Target: organic hydroperoxide resistance transcriptional regulator, from Bacillota

Target sequence: MLNNELHFLLLKAFNHSNNLIIQQVYDLDLLPGQPKILEYLLEHDGTIAKNISRDHVLDKSTITSLLTRMEKQNLIVRKNQINDKRAYSIYLTEKGKESAQKVKQICGHVDDIAFKNISSEDKQQFLQTLNIIIKNLREENFQ

Starting minibinder sequence: MDPDDEFWELMKEAYRAAAQGDKEAFEEVRKAFEEFEERNSGDPEMPAWKFLMDEVFSFAEEKLQ

Modelled complex:
Amino acid sequence: MLNNELHFLLLKAFNHSNNLIIQQVYDLDLLPGQPKILEYLLEHDGTIAKNISRDHVLDKSTITSLLTRMEKQNLIVRKNQINDKRAYSIYLTEKGKESAQKVKQICGHVDDIAFKNISSEDKQQFLQTLNIIIKNLREENFQ
Amino acid sequence: MDPDDEFWELMKEAYRAAAQGDKEAFEEVRKAFEEFEERNSGDPEMPAWKFLMDEVFSFAEEKLQ
């Protein structure tokens, strides 16, 4: 039954979660795709596009298109790395940091909705198990 | 208009129409994007633009039913 199969549950969980996030970030003057990058940069300010692409499992051209638009919106700046002028380090602007903090609050709220009536112990076990599942799938894709 | 600027204006309008439940406006932007795709089918950015717009179309499908 599809409702007991991992691939179907992941599809539904992602679509419902993402649509709730997209609905709520509309009032932040953000476009779809931008919130995930903003939130990532709160923890990885100064990273490069390769890391963003890898950690979101999105191709580099998609990430590059998002970053170029976000720079035009003054959400990020790109600076040449001192040790490698072929790579740009990506930093949140003051505007970008403010937006990213609001996005983090919205995403946290959507996560709280998803875990309603689930104990902290079950939540932590689920997240730990899901990380193992992600690792297994990632390793197979690199074979 | 620069194709990149045109894409993001279409994306912004599609997003607005879906978020506000405006079915007629959304259908208009869907048609405009089809025309945009036709005009820009050879642009190396087109696959990325289509991927990004598909996220909005998925959101709209659920929102507008």

All structures and effects on binding described here are computed predictions, not laboratory measurements.

## Round 1

What does p.Gln20Phe/p.Trp49Thr, in binder helices 1 and 3, do to the starting design?

Result: Predicted binding is greatly reduced. Originally, binder Gln20 hydrogen-bonds to target Tyr26, and binder Trp49 grazes target Ser65. The variant cannot be placed reliably on the target, so its contacts offer no explanation, and neither swap can be singled out. The starting design remains the running best.

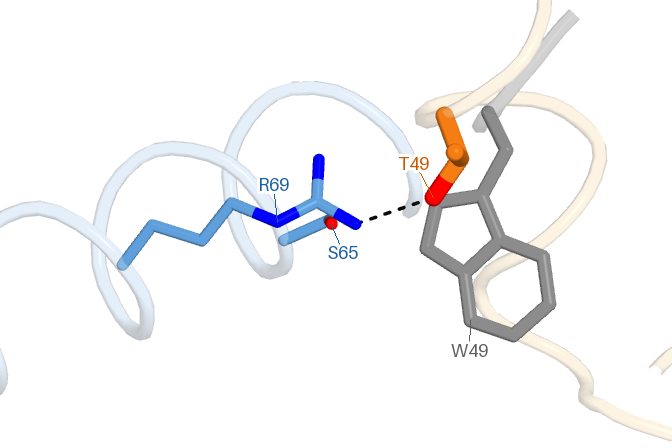
The p.Trp49Thr swap, old side chain gray and new one orange, with target Ser65 and Arg69 in blue. Dashes in these pictures mark polar contacts in a single prediction; the text counts only contacts that most of the models share.

## Round 2

How does p.Asp4Asn/p.Ala19Ile, at opposite ends of helix 1, fare?

Result: Predicted binding is improved, and both swaps enter the running best. Binder Ile19 keeps alanine's contact with target Tyr26 and also reaches target Gln23. Binder Asn4 gives up aspartate's salt bridges to target Arg69 and Lys72, while binder Asp5, Met11 and Gln20 lose links to target Arg69, Pro32 and Tyr26, respectively. Isoleucine's larger nonpolar surface may outweigh these losses, though its effect is not isolated.

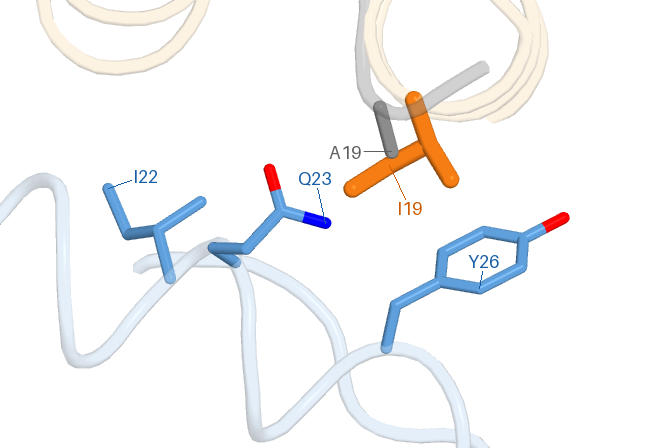
The p.Ala19Ile swap with target Ile22, Gln23 and Tyr26.

## Round 3

What follows from p.Arg16Met/p.Phe51Tyr/p.Glu55Asn, spanning helices 1 and 3?

Result: The modelled interaction gets weaker, and the swaps are dropped. Binder Glu55 hydrogen-bonds to target Asn18, rests against Ile22 and Pro32, and pairs with Lys36; the shorter, neutral asparagine holds none of them. Binder Tyr51 keeps target Leu58 but loses Thr62, and binder position 16 only skims target Tyr26 either way. New contacts from binder Trp8, Glu9 and Met11 apparently do not compensate.

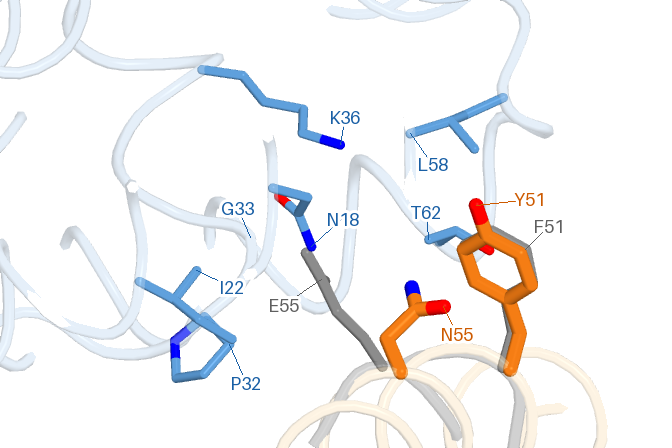
The p.Phe51Tyr/p.Glu55Asn swaps with target Asn18, Lys36, Leu58 and Thr62.

## Round 4

What happens when p.Phe51Asp alone exchanges a ring for a charge in helix 3?

Result: Predicted binding is essentially unchanged, and the running best keeps Phe51. The ring lies against target Leu58 and Thr62, whereas aspartate hydrogen-bonds to Thr62. Threonine offers both a methyl and a hydroxyl group, so a polar bond plausibly makes up for the lost packing.

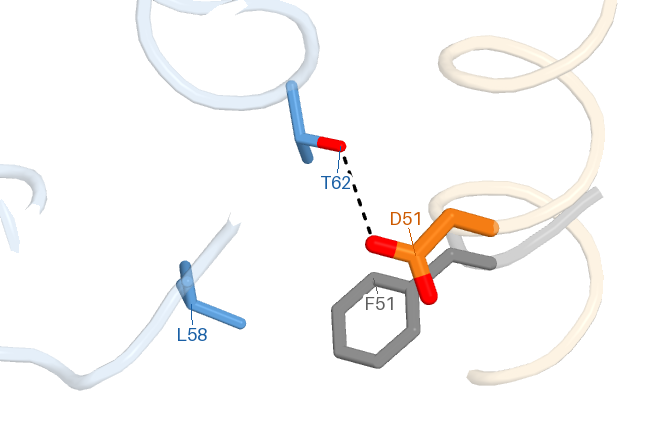
The p.Phe51Asp swap with target Leu58 and Thr62.

## Round 5

What is the effect of p.Glu45Leu, early in helix 3?

Result: The swap is predicted to be beneficial and is carried forward. Binder Glu45 has no lasting target partner, but leucine settles against target Ser61. Binder Asn4 and Trp8 also gain hydrogen bonds to target Ser65, although binder Glu55 and Glu62 lose some packing. An uncharged side chain is cheaper to bury, which may help this end of the binder sit snugly.

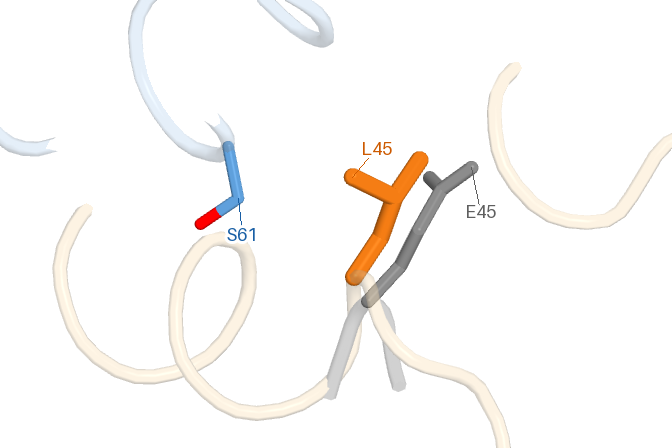
The p.Glu45Leu swap with target Ser61.

## Round 6

How does the binder respond to smaller side chains in helices 1 and 3, p.Phe7Thr/p.Tyr15Val/p.Phe51Ser?

Result: Predicted binding is reduced, so the running best stands. Binder Val15 still touches target Ile22 and Tyr26, but lacks tyrosine's hydrogen bonds to their backbone and its reach to Leu31 and Pro32. Binder Thr7 and Ser51 make no persistent contact, and binder Trp8 lets go of target Ser65. Any of these losses could contribute.

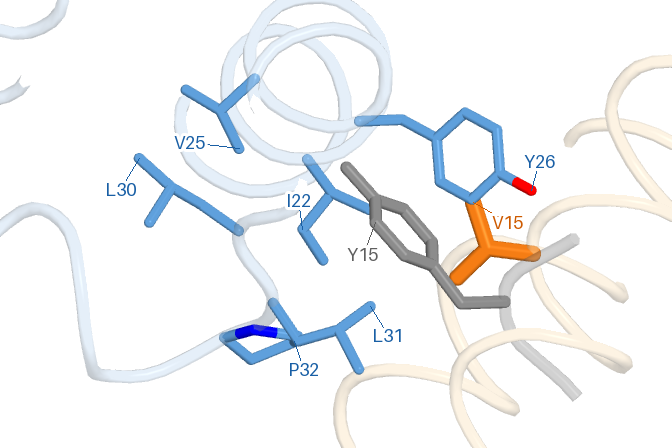
The p.Tyr15Val swap with target Ile22, Tyr26, Leu31 and Pro32.

## Round 7

What does p.Leu45Ser/p.Trp49Leu/p.Glu55Gln do, all within helix 3?

Result: The modelled interaction gets much weaker, and nothing is kept. Binder Ser45 only brushes target Ser61, and the Leu49 side chain cannot supply tryptophan's hydrogen bond to target Ser65. Binder Gln55 retains the bond to target Asn18 but leaves Ile22. Binder Asn4 and Trp8 also lose contacts with target Ser65, suggesting that this whole patch loosens.

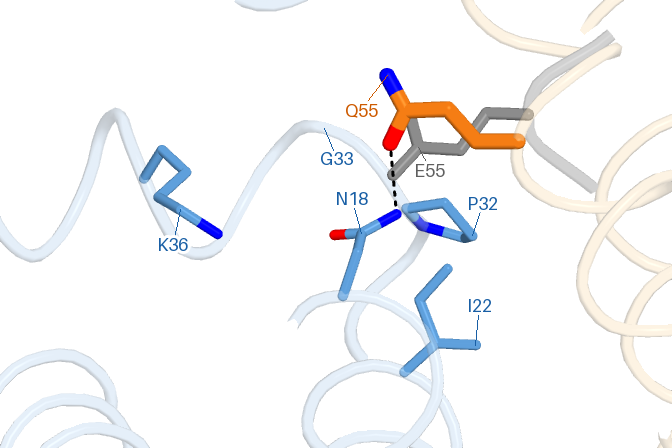
The p.Glu55Gln swap with target Asn18, Ile22, Pro32 and Lys36.

## Round 8

What comes of p.Glu55Ser by itself?

Result: The swap is predicted to be roughly neutral and is not adopted. Serine loses glutamate's contacts with target Asn18 and Ile22, and binder Lys63 loses its hydrogen bond to target Gln23. Glutamate's contacts therefore seem dispensable, which points toward binder positions 45 and 49 as likelier causes of the previous round's decline.

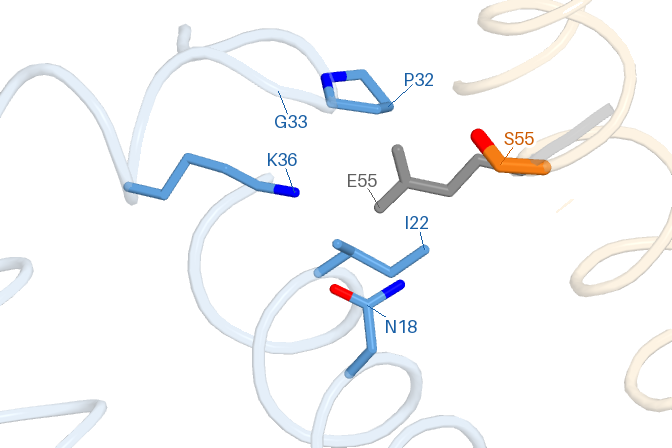
The p.Glu55Ser swap with target Asn18, Ile22, Pro32 and Lys36.

## Round 9

How does p.Trp8Tyr/p.Phe59Ser, in helices 1 and 3, compare with the running best?

Result: Predicted binding is reduced, and both swaps are discarded. Binder Tyr8 covers target Leu31, Ser65, Leu66 and Arg69, much as tryptophan does. Binder Ser59 offers a hydrogen bond to target Asn19 in place of a ring spread across Asn19, Ile22 and Gln23. That lost packing is the likelier cause, though the swaps are not tested separately.

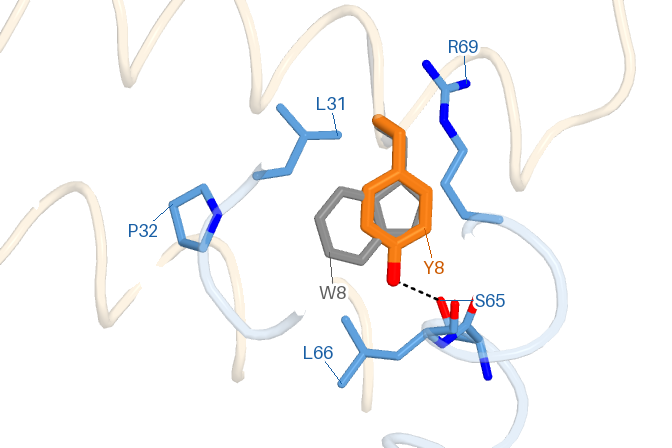
The p.Trp8Tyr swap with target Leu31, Ser65, Leu66 and Arg69.

## Round 10

What does helix 3 make of p.Ala48Gly/p.Glu55Leu?

Result: The modelled interaction gets stronger, giving a new running best. Binder Ala48 touches target Ser61 and Thr62; glycine instead bonds to Ser61 through its backbone. Binder Leu55 trades target Asn18 and Ile22 for the nonpolar Phe14 and Pro32, and binder Leu45 now reaches target Thr64. A closer approach and a better hydrophobic match may both help.

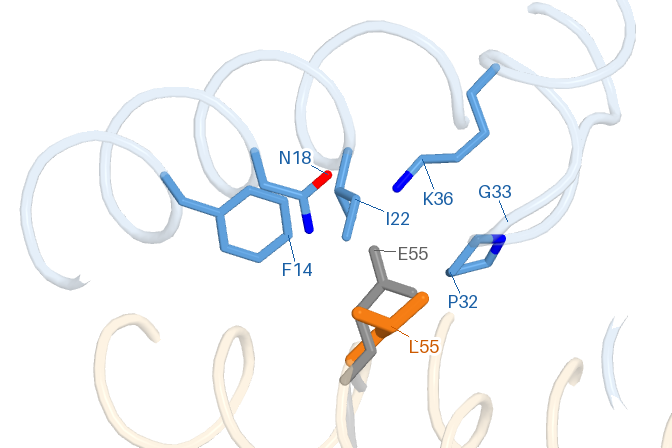
The p.Glu55Leu swap with target Phe14, Asn18, Ile22 and Pro32.

## Round 11

What happens with p.Ile19Ala/p.Leu52Arg, in helices 1 and 3?

Result: The pair is predicted to be strongly deleterious and is rejected. Beforehand, binder Ile19 meets target Gln23 and Tyr26, and binder Leu52 nestles against target Thr62 and Leu66. No trustworthy arrangement emerges afterward. Since the starting design docks with Ala19, suspicion falls on arginine, a long, charged side chain at a largely nonpolar spot.

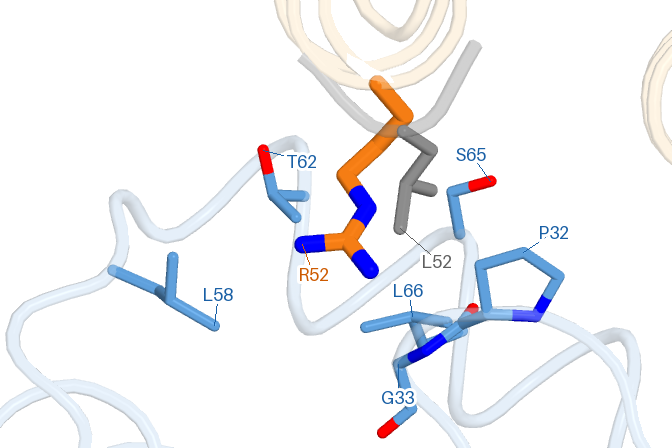
The p.Leu52Arg swap with target Pro32, Thr62 and Leu66.

## Round 12

What is the outcome of p.Tyr15Trp/p.Arg16Ile/p.Lys63Tyr, in helix 1 and late helix 3?

Result: Predicted binding is sharply reduced, leaving the running best in place. Binder Trp15 loses target Leu31 and tyrosine's hydrogen bonds to the Ile22 and Tyr26 backbone. Binder Ile16 scarcely reaches target Tyr26, and binder Tyr63 finds no stable partner. Binder Ile19 and Leu55 also lose packing, so the bulkier tryptophan may disturb the fit, but the other swaps could share responsibility.

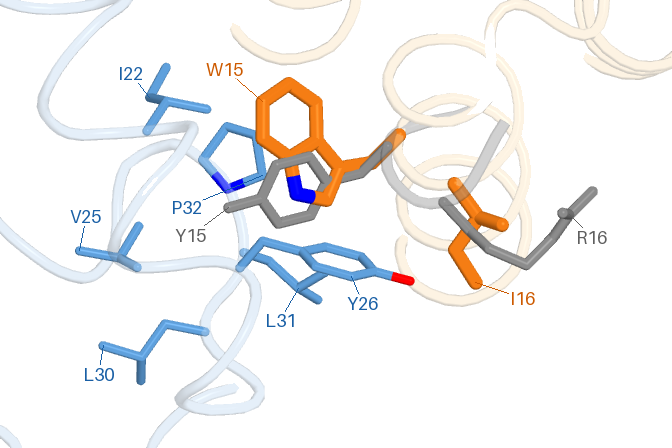
The p.Tyr15Trp/p.Arg16Ile swaps with target Ile22, Tyr26, Leu31 and Pro32.

## Round 13

How do two polar replacements in helix 3, p.Leu45Gln/p.Phe51Thr, fare?

Result: The modelled interaction weakens, and neither is retained. Binder Gln45 bonds to the backbone of target Ser61 but gives up leucine's packing against Ser61 and Thr64. Binder Thr51 makes only glancing contact with target Leu58 and Thr62. The new hydrogen bond seems insufficient to repay the lost packing.

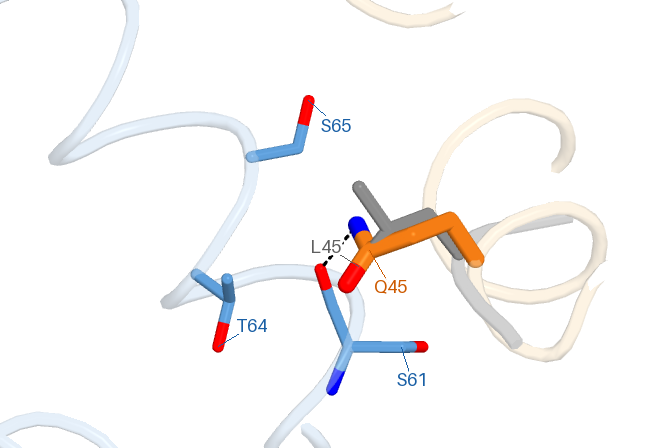
The p.Leu45Gln swap with target Ser61, Thr64 and Ser65.

## Round 14

What does p.Asn4Glu/p.Phe51Tyr do across helices 1 and 3?

Result: Predicted binding is reduced, and the running best holds. Binder Glu4 still touches target Ser65 but loses asparagine's hydrogen bonds to it, perhaps because a carboxylate cannot donate them. Binder Trp8 loses its bond to that serine's backbone, and binder Glu9 its salt bridge to target Arg69. Binder Tyr51 preserves phenylalanine's contacts, so the visible losses lie in helix 1.

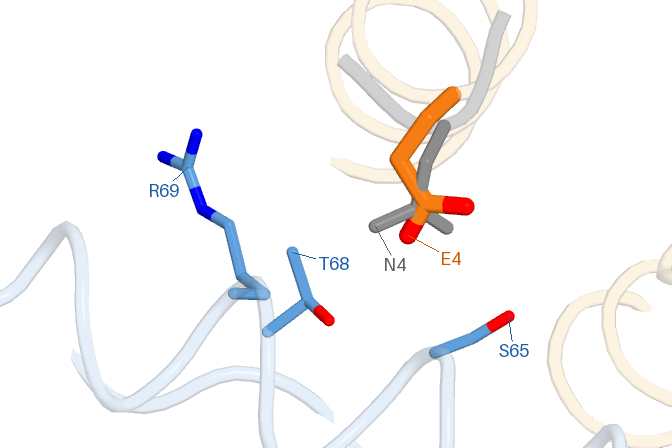
The p.Asn4Glu swap with target Ser65, Thr68 and Arg69.

## Round 15

What follows from p.Asn4Tyr/p.Leu52Gln, in the same two helices?

Result: The modelled interaction gets far weaker, and the pair is dropped. The swaps remove binder Asn4, bonded to target Ser65, and binder Leu52, seated against target Thr62 and Leu66. The resulting complex is too uncertain to read. Both replacements of Leu52 coincide with unreliable docking, suggesting a nonpolar anchor, although each comes with another swap.

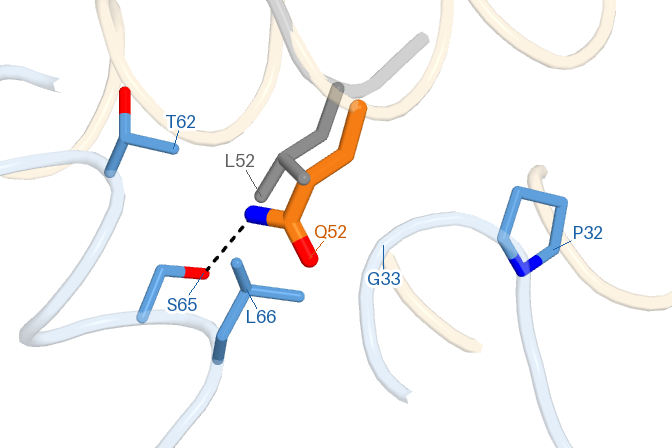
The p.Leu52Gln swap with target Pro32, Thr62 and Leu66.

## Round 16

How does p.Asp5Asn/p.Phe51Leu, again in helices 1 and 3, turn out?

Result: The combination is predicted to be deleterious and is set aside. Binder Asn5 stays beside target Lys72, but a hydrogen bond replaces aspartate's salt bridge. Binder Leu51 holds target Leu58 and loses Thr62. Lost charge pairing, reduced coverage or both could be responsible.

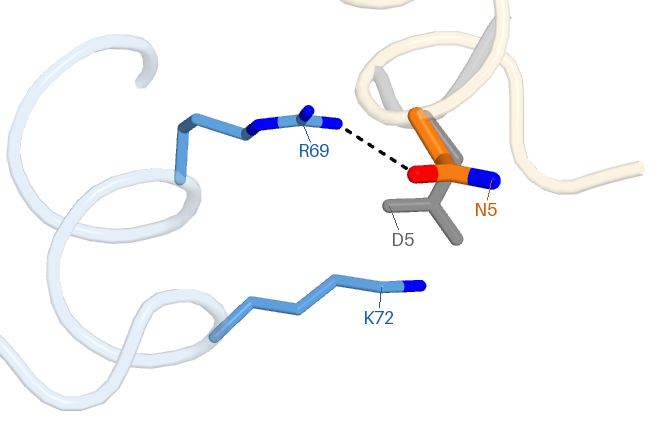
The p.Asp5Asn swap with target Arg69 and Lys72.

## Round 17

What is the effect of p.Tyr15Gln/p.Phe57Val/p.Ser58Asn, spanning helices 1 and 3?

Result: Predicted binding is improved, and all three swaps are kept. Binder Gln15 gives up target Leu31 and Pro32 but still lies against Ile22 and Tyr26, and its hydrogen bonds go to the backbone of Ile22 and Leu30 instead of Ile22 and Tyr26. Its amide plausibly takes over the donor role of tyrosine's hydroxyl.

Binder Asn58 hydrogen-bonds to target Asn19, which serine only grazes, and binder Glu62 regains packing there, while binder Leu55 loses target Pro32. Neither residue at binder position 57 engages the target steadily. The gain cannot be assigned to one swap.

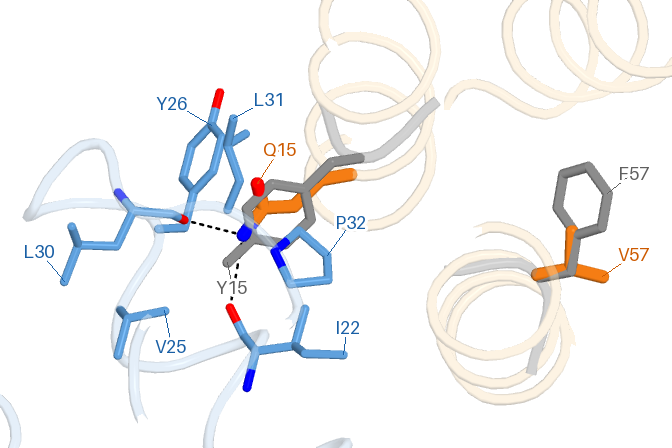
The p.Tyr15Gln/p.Phe57Val swaps with target Ile22, Tyr26, Leu30 and Leu31.

## The final design

The overall best carries p.Asp4Asn/p.Tyr15Gln/p.Ala19Ile/p.Glu45Leu/p.Ala48Gly/p.Glu55Leu/p.Phe57Val/p.Ser58Asn. Its predicted binding is greatly improved over the start, and its interface is modelled with confidence.

Final sequence: MDPNDEFWELMKEAQRAAIQGDKEAFEEVRKAFEEFEERNSGDPLMPGWKFLMDLVVNFAEEKLQ

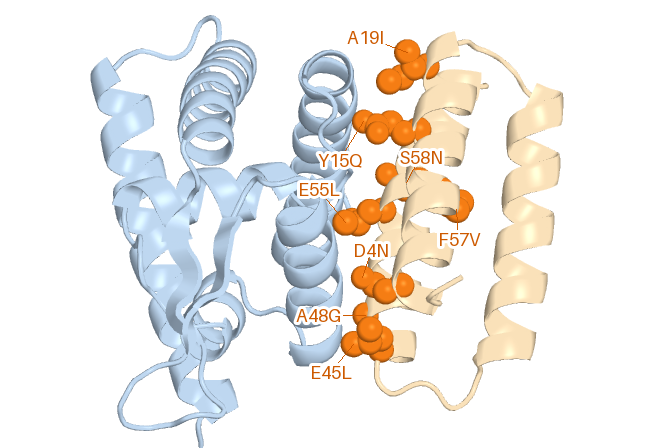
The final complex, target pale blue and binder pale orange, with side chains that differ from the start as orange spheres.

## What this target wants

Along the target stretch from Leu58 to Lys72, the predictions favor nonpolar packing supported by hydrogen bonds. Binder Leu45 is the only improvement tested alone, and Leu52 appears to anchor against target Thr62 and Leu66. Binder Gly48 bonds to target Ser61, while binder Asn4, Trp8 and Trp49 bond to target Ser65. Acidic residues at binder positions 5 and 9 complement target Lys72 and Arg69. Binder position 51 accepts phenylalanine or aspartate; its other variants appear only in combinations with weaker predicted binding.

Between target Phe14 and Pro32, the predictions favor hydrophobic binder residues Ile19, Leu55 and Phe59, although position 55 tolerates serine in place of glutamate. They also favor glutamine or tyrosine at binder position 15, able to bond to the target backbone, and polar partners for target Asn19 at binder positions 58 and 62.

The predictions argue against polar or charged residues at binder positions 45 and 52, replacing Trp49, shrinking Phe59 to serine, and valine or tryptophan at position 15. Most of these cautions are inferred from swaps made together.